The target is a thioesterase from Rhodococcus, or possibly one domain of it: MFERWRAVYDPKPWREVRPPRPVTIDVSAAMAHHGGRAANDLPLRVRAEGLDLDVQVPGLLHAWARTSRGEWLASCTFTIPTGNKLGSLEVTHWCPAAAVTAADQA

The starting binder is a 119-residue nanobody: EVKLVESGGGLVQPGGSLRLSCAASGFISNFVIIGWYRQTPGKQRDLVADIFDEDDTDYGDSVKGRFTISRDNTKNTVYLQMNSLKPEDTAVYYCARYELGRTDGPQYWGQGTQVTVSS

In silico complex, binder last:
Amino acid sequence: MFERWRAVYDPKPWREVRPPRPVTIDVSAAMAHHGGRAANDLPLRVRAEGLDLDVQVPGLLHAWARTSRGEWLASCTFTIPTGNKLGSLEVTHWCPAAAVTAADQA
Amino acid sequence: EVKLVESGGGLVQPGGSLRLSCAASGFISNFVIIGWYRQTPGKQRDLVADIFDEDDTDYGDSVKGRFTISRDNTKNTVYLQMNSLKPEDTAVYYCARYELGRTDGPQYWGQGTQVTVSS
């Protein structure tokens, strides 16, 4: 994954997670969006069939990468449901660290 | 509060071995890098080895092949096995902990343990 990224300082600006670890993803924090929250003016079909960003979902953490601003991103695979839960979209996405919480216990 | 306690330092002859231990207490996160740094007088602390998870390790060039870092998750302890020790390895060795997703560099340091390799 990071073969073309030379790490010359510590800690390395990238770390792999093997095997992938279970996490909880705050979808609204993970996905870039510009939208206002005009939900009351939206058709019921749009609210039902559009992706529901206001959820926390399980996911798998694969790696960490650091930005030039010093922040960390987490590569995660997770599934975003629609508002009515009848549809979904699986994504692999580099999320802000704040969107990702460890989920594993016993 | 996180505390890191180093042990295992001492005096050893060249070619000898030591094993350093770093026991962590206090709050422990699942997304941590734990590592060993060393410092000689007048120099900055240098990375010796670090470990993230079970199999993501990194080593300083001068210790590759001689030192091995390992982790015991049941004891919250990280080990540094130091083999084929040289006088150049003489330093104060510090355990350090960095929680990913927070800040740059290690946030928590131990008090240090002296390793002296002398003929």

The site combines exposed hydrophobic side chains, including the target's Pro11, Trp64 and Trp72, with the positive charges of its Lys12, Arg15 and Arg21. In the starting model, the binder's Phe31, Phe52, Tyr98 and Leu100 cover the tryptophans, while its Asp50 and Asp56 form salt bridges with target Arg15. Numbering runs sequentially along each chain and follows no antibody scheme.

All structures and binding outcomes here are computer predictions, and none is measured. Each trial makes a few replacements in the template, meaning the best design so far.

The first trial combines Thr57Ile, Leu100Pro and Gly101Pro, and compared with the template it shows a predicted loss of affinity. Binder Leu100, in CDR3, originally rests against target Trp64 and Trp72, while binder Thr57 and Gly101 only graze the surface. Consecutive prolines may restrict the loop too much, but the variant cannot be placed reliably on the target, so its contacts are unknown.

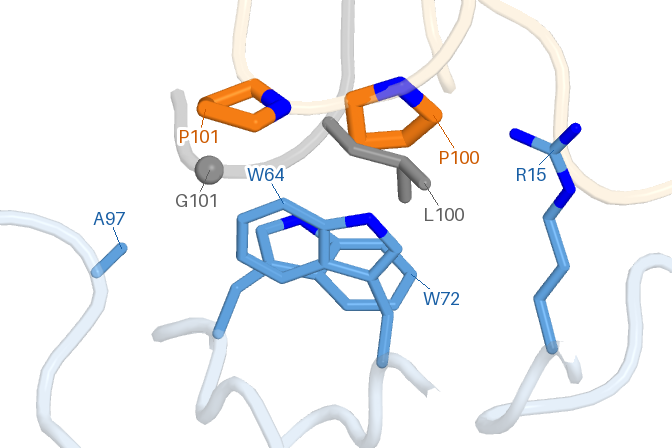
Leu100Pro and Gly101Pro near target Trp64 and Trp72, with old side chains in gray, new ones in orange and target residues in blue. Dashes in these pictures mark polar contacts in a single prediction; the text goes by what most predictions agree on, which may be fewer bonds.

With Asn30Gly, Tyr98Phe and Gly101Ala, the modelled interaction is essentially undisturbed. In the template, Asn30 contacts target Arg21, and Tyr98 lies against target Pro11 and hydrogen-bonds to target Trp72. Phenylalanine lacks the hydroxyl, which hints that this bond is dispensable, though there is no dependable structure to confirm it. The template is kept.

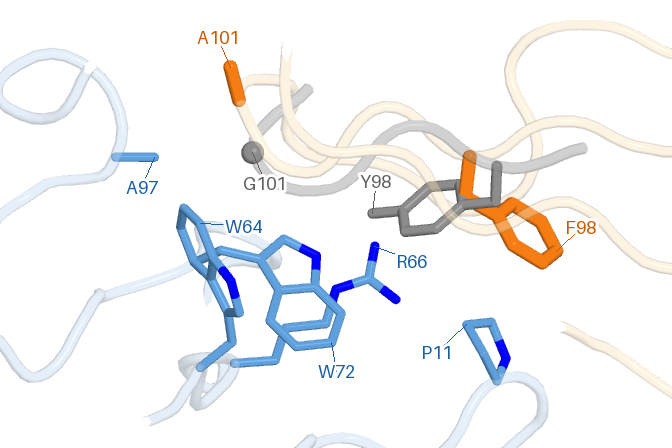
Tyr98Phe and Gly101Ala beside target Pro11, Trp72 and Ala97.

Asp50Ile, Phe52Tyr and Asp55Tyr, all in CDR2, are flagged for a predicted loss of affinity. Binder Asp50 normally pairs with target Arg15, Phe52 sits among the target's Arg15, Val17 and Trp64, and Asp55 skims its Arg18. Removing negative charge beside arginines is a plausible cause, but the new binding geometry is uncertain, and the set is dropped.

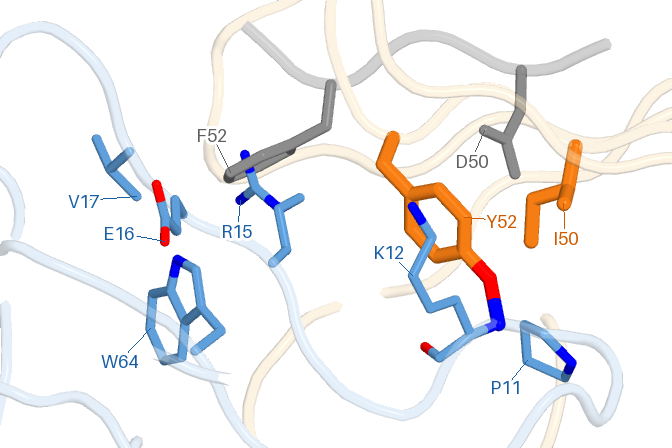
Phe52Tyr and Asp50Ile with target Arg15, Val17 and Trp64.

Relative to the template, the binder carrying Ile51Ala, Leu100Asp and Gly101Ala is expected to bind more weakly. Binder Ile51 hardly reaches the target, although shrinking it could loosen the nanobody's core. Asp100 would put a charge where leucine covers the target's tryptophans, probably a poor trade. No trustworthy placement emerges to test either idea, and the starting design remains the template.

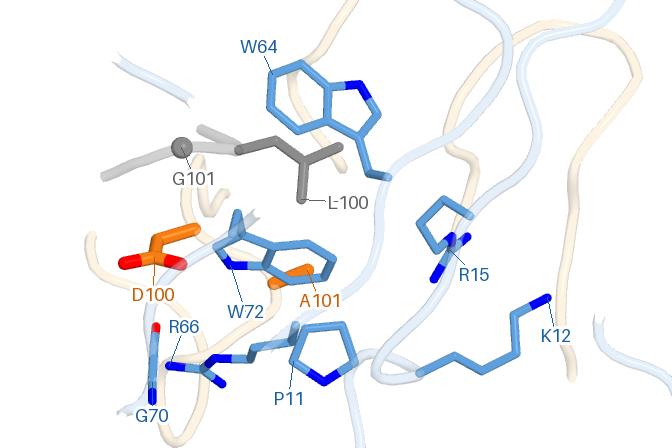
Gly101Ala and Leu100Asp, laid onto the earlier design's pose, near target Trp64 and Trp72.

Through Asn30Asp, Leu100Pro and Pro106Leu, the predicted interaction is greatly reinforced, and this variant becomes the template. The binder shifts on the site. Its residue 30 leaves target Arg21 for target Ala102, Pro100 takes over leucine's contact with target Trp64 and Trp72, and residue 106 has no lasting contact before or after. Binder Phe31 trades target Leu61 for target Val100, and the framework's Tyr37 and Gln44 reach target Pro11 and Tyr9, while binder Ile33 and Leu47 give up some packing.

Proline stacks well on aromatic rings and stiffens a loop, which may favor this new seating. Yet Leu100Pro also appears in the unsuccessful first trial, next to another proline, so context seems to matter and no single replacement can take the credit.

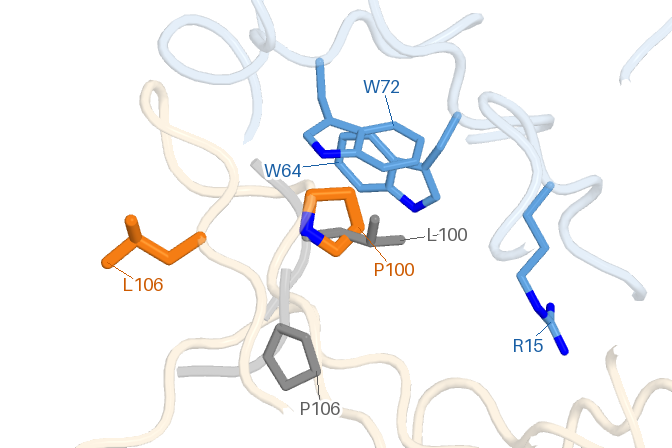
Leu100Pro and Pro106Leu, shown with target Arg15, Trp64 and Trp72.

For Asp30Val and Gln107Trp, the prediction points to lower affinity. Binder Asp30 rests on target Ala102, which valine only brushes. Trp107 keeps glutamine's contact with target Pro11 but loses its hydrogen bond to target Arg66. A new salt bridge from binder Asp58 to target Lys12 apparently does not compensate, and neither replacement is kept.

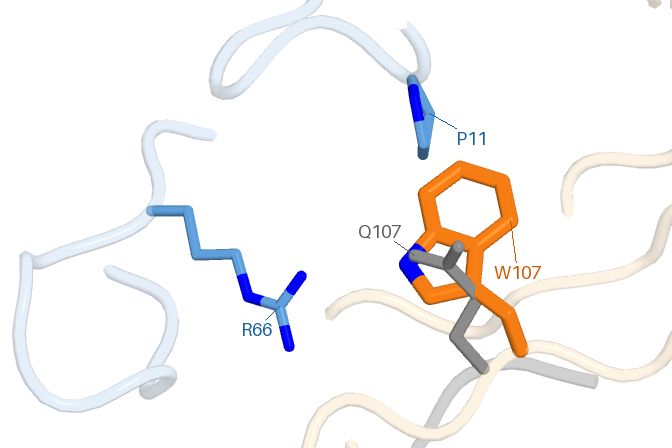
Gln107Trp beside target Pro11 and Arg66.

Against the template, the binder with Phe31Thr, Asp56Trp and Pro100Leu shows a large loss of computed affinity. Binder Phe31 spans a patch that includes the target's Val23, Trp64 and Val100, and binder Asp56 holds target Arg15 and the backbone of target Arg18. Threonine is probably too small for the first job, and tryptophan lacks the charge for the second. The variant settles into no convincing position and is discarded.

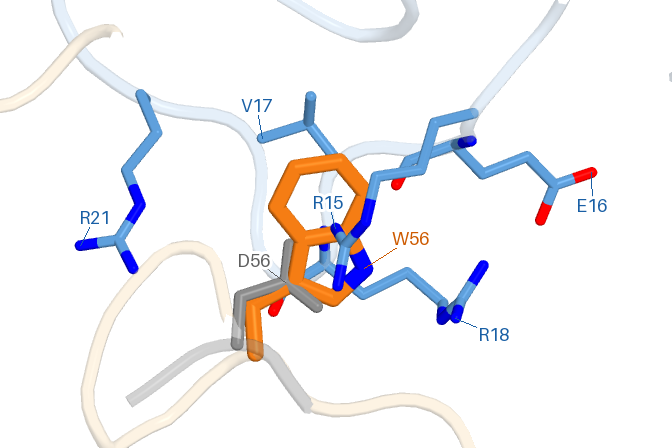
Asp56Trp, laid onto the earlier design's pose, with target Arg15, Val17 and Arg18.

With Phe52Leu, Pro100Leu and Arg102Leu, the modelled interaction is undermined, so the template stands. Binder Leu52 loses the ring's packing on target Val17, Arg21 and Leu61. Leu100 still covers the target's tryptophans, and Leu102 even adds a backbone hydrogen bond to target Trp72. However, binder Phe31 slips off the target's Val23, Val100 and Thr101 toward its Leu61, and binder Asp30 returns to target Arg21. This resembles the starting arrangement, suggesting that Pro100 helps maintain the newer one.

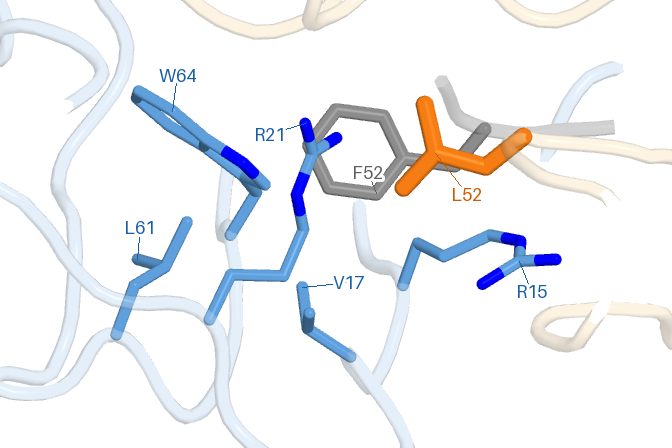
Phe52Leu among target Arg15, Val17, Arg21 and Leu61.

Asp56Ala, Pro100Ser and Gly101Ala are flagged for a steep drop in predicted affinity and are left behind. Alanine cannot reproduce the salt bridge from binder Asp56 to target Arg15, and serine offers the target's tryptophans less nonpolar surface than proline. Either could matter, but the variant has no reliable model to inspect.

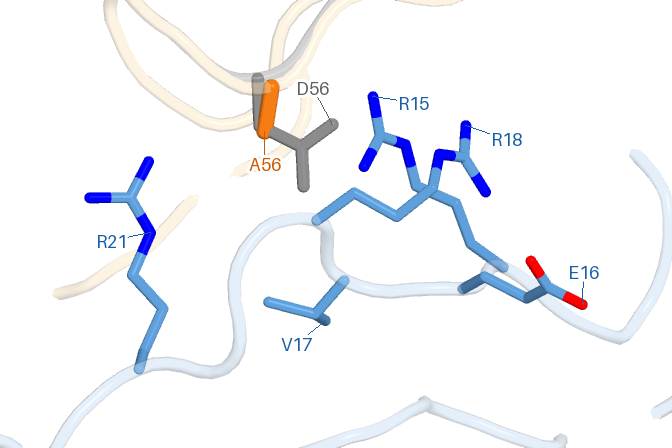
Asp56Ala, laid onto the earlier design's pose, near target Arg15 and Arg18.

Compared with the template, the binder carrying Phe31Ile, Gly101Val and Gly105Glu is predicted to bind far more weakly. It gives up the broad ring at position 31 and two CDR3 glycines, of which Gly105 makes a backbone hydrogen bond to target Arg66. Glycine permits turns that larger residues resist, so both packing and loop shape may suffer. The new contacts cannot be established, and the template is unchanged.

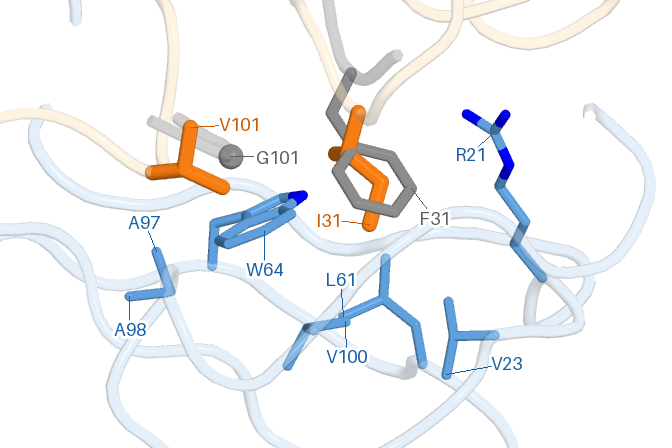
Phe31Ile and Gly101Val with target Val23, Trp64, Ala97 and Val100.

Asp58Asn, Pro100Leu and Gly105Ala together weaken the computed interaction and are not adopted. Neutral Asn58 loses the binder's salt bridge to target Arg18. Target Arg66 also loses its hydrogen bonds to binder residues 105 and 107. Since Leu100 still lies on the target's tryptophans, the visible damage is to polar contacts, though losing proline may also alter the loop.

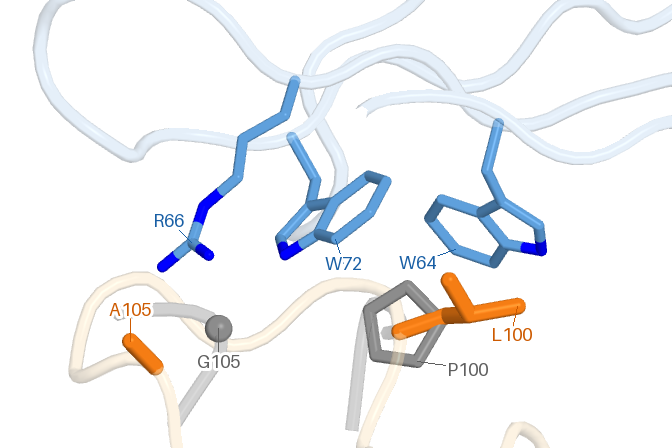
Pro100Leu and Gly105Ala beside target Trp64, Arg66 and Trp72.

For Asp50Tyr and Gly101Ile, the forecast is a large loss of affinity. Tyrosine puts a bulky neutral ring where binder Asp50 pairs with target Arg15, and isoleucine adds a branched side chain close to target Trp64 and Ala97. Lost charge and crowding are reasonable guesses in the absence of a credible bound structure. The template stays.

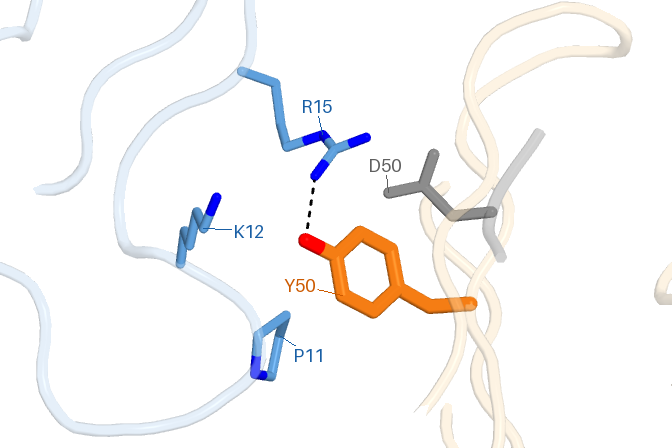
Asp50Tyr near target Pro11, Lys12 and Arg15.

Set against the template, the binder with Tyr98Ile and Gln107Asp shows a large gain in predicted affinity, and both replacements are carried forward. Ile98 preserves the packing on target Pro11 and Trp72, so that contact needs no aromatic ring. Asp107 turns a hydrogen bond with target Arg66 into a salt bridge. Elsewhere, binder Asp30 gains a hydrogen bond to the backbone of target Ala102, and binder Asp58 pairs with target Arg15. Better charge matching is an appealing explanation, although neither replacement is tested alone.

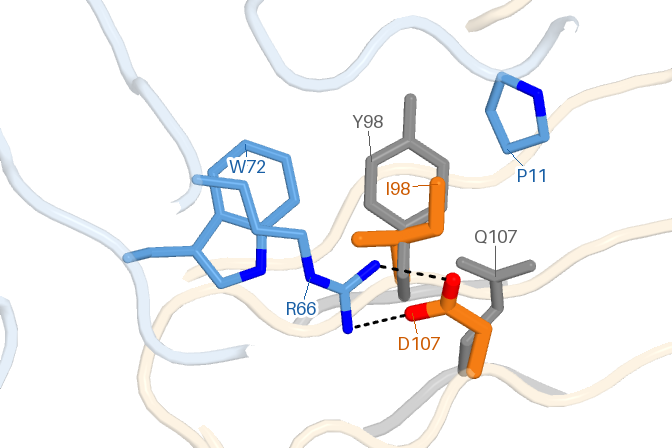
Tyr98Ile and Gln107Asp with target Pro11, Arg66 and Trp72.

With Asp30Leu and Ile33Glu in this new template, the predicted interaction is severely undermined, and the pair is rejected. Leucine's side chain cannot hydrogen-bond to target Ala102. Binder Ile33 leans on target Arg15, where glutamate might seem attractive, but that arginine already has binder Asp50, Asp56 and Asp58 around it. Another acid could repel its neighbors while sacrificing nonpolar contact, though the modelled complex is too uncertain to say.

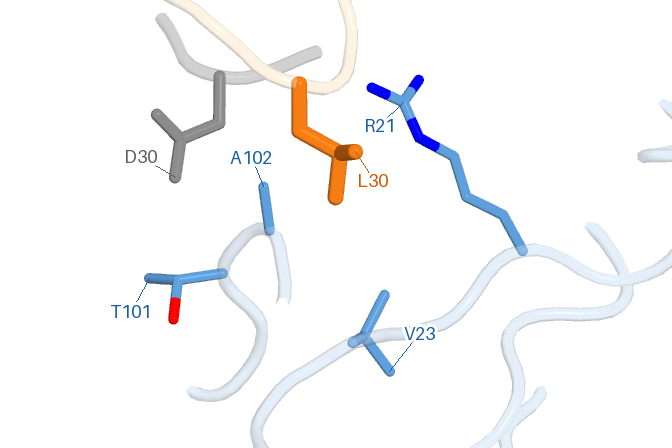
Asp30Leu near target Arg21, Thr101 and Ala102.

Phe52Ile, Asp56Thr and Thr103Ile are flagged for a major loss of computed affinity and go no further. Binder Thr56 retains a backbone hydrogen bond to target Arg15 but loses the salt bridge and the hold on target Arg18. Ile52 no longer reaches target Val17 or Leu61, and binder residue 103 is peripheral either way. Binder Asp58 and Asp30 also lose their polar links. Unraveling of the charged network around target Arg15 is a likely contributor.

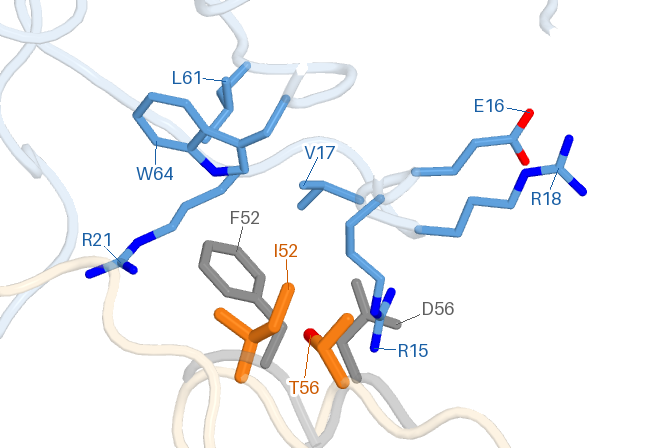
Asp56Thr and Phe52Ile among target Arg15, Val17, Arg18 and Leu61.

In comparison to the template, the binder carrying Asp50Gln and Gly105Asn shows much lower predicted affinity and is set aside. Asn105 keeps the backbone hydrogen bond to target Arg66 and adds contact with target Gly70 and Glu71. Gln50, however, disengages from target Arg15, while binder Phe52 loses some packing and Asp30 its hydrogen bond. The missing salt bridge is the leading suspect, in line with the other trials that remove Asp50.

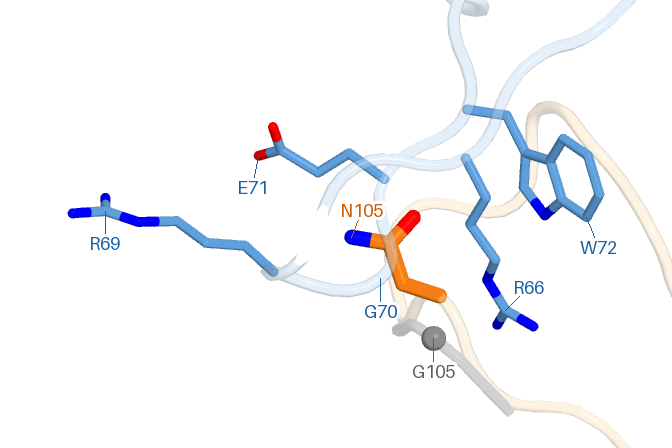
Gly105Asn beside target Arg66, Gly70 and Glu71.

Phe52Leu, Asp53Thr and Thr103Ser leave the modelled interaction about as strong as before, and the template is retained. Binder Leu52 touches only target Arg15, Thr53 gives up a salt bridge to target Arg21, and Ser103 stays clear of the target. Binder Asp30 also loses its hydrogen bond. The contacts do not explain why these losses cost so little.

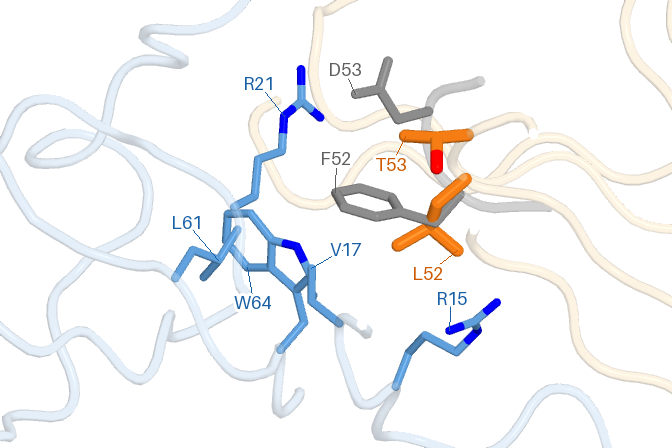
Phe52Leu and Asp53Thr with target Arg15, Val17, Arg21 and Leu61.

For Phe52Met and Asp58Ile, the prediction signals little or no change in affinity, so neither is adopted. Binder Met52 keeps contact with target Arg15 and Val17 but not Leu61. Ile58 lies against target Arg15 in place of a salt bridge, and binder Asp30 again loses its hydrogen bond. Perhaps binder Asp50 and Asp56 already satisfy the arginine's charge.

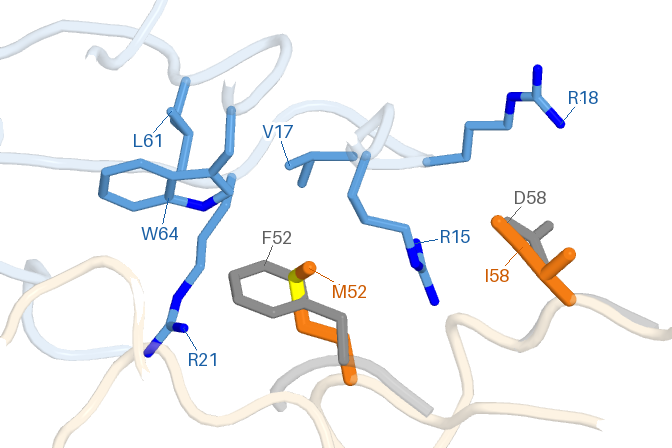
Phe52Met and Asp58Ile near target Arg15, Val17 and Arg18.

The best design overall carries Asn30Asp, Tyr98Ile, Leu100Pro, Pro106Leu and Gln107Asp, has a confidently modelled interface, and is predicted to bind far better than the start: EVKLVESGGGLVQPGGSLRLSCAASGFISDFVIIGWYRQTPGKQRDLVADIFDEDDTDYGDSVKGRFTISRDNTKNTVYLQMNSLKPEDTAVYYCARIEPGRTDGLDYWGQGTQVTVSS

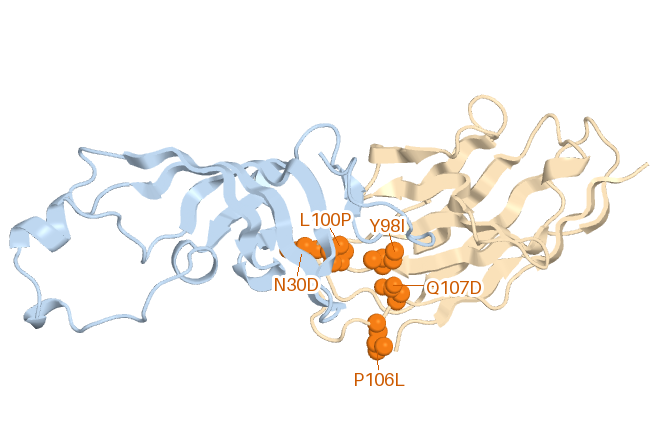
The whole final complex, with the target in pale blue, the binder in pale orange and side chains that differ from the start as orange spheres.

The predictions favor a binder that meets this target's arginines with well-placed acids and covers its hydrophobic patches closely. Because replacements always come in groups, each position's role is an inference. Binder Asp50 and Asp56 appear central at target Arg15, since every variant lacking either fares worse, and binder Asp107 suits target Arg66. For packing, the favored binder residues are Phe31 on the patch around target Val23 and Trp64, a hydrophobic residue such as Ile98 against target Pro11 and Trp72, and a compact Pro100 on the tryptophans.

The models also prefer aspartate to hydrophobic residues at binder position 30, although its hydrogen bond appears expendable. Binder positions 53 and 58 can each lose their charge, and position 52 can take methionine or, in some settings, leucine. The changes to avoid are neutralizing binder Asp50 or Asp56, shrinking Phe31, adding an acid at position 33 or 100, and putting bulky or rigid residues in place of the CDR3 glycines at 101 and 105.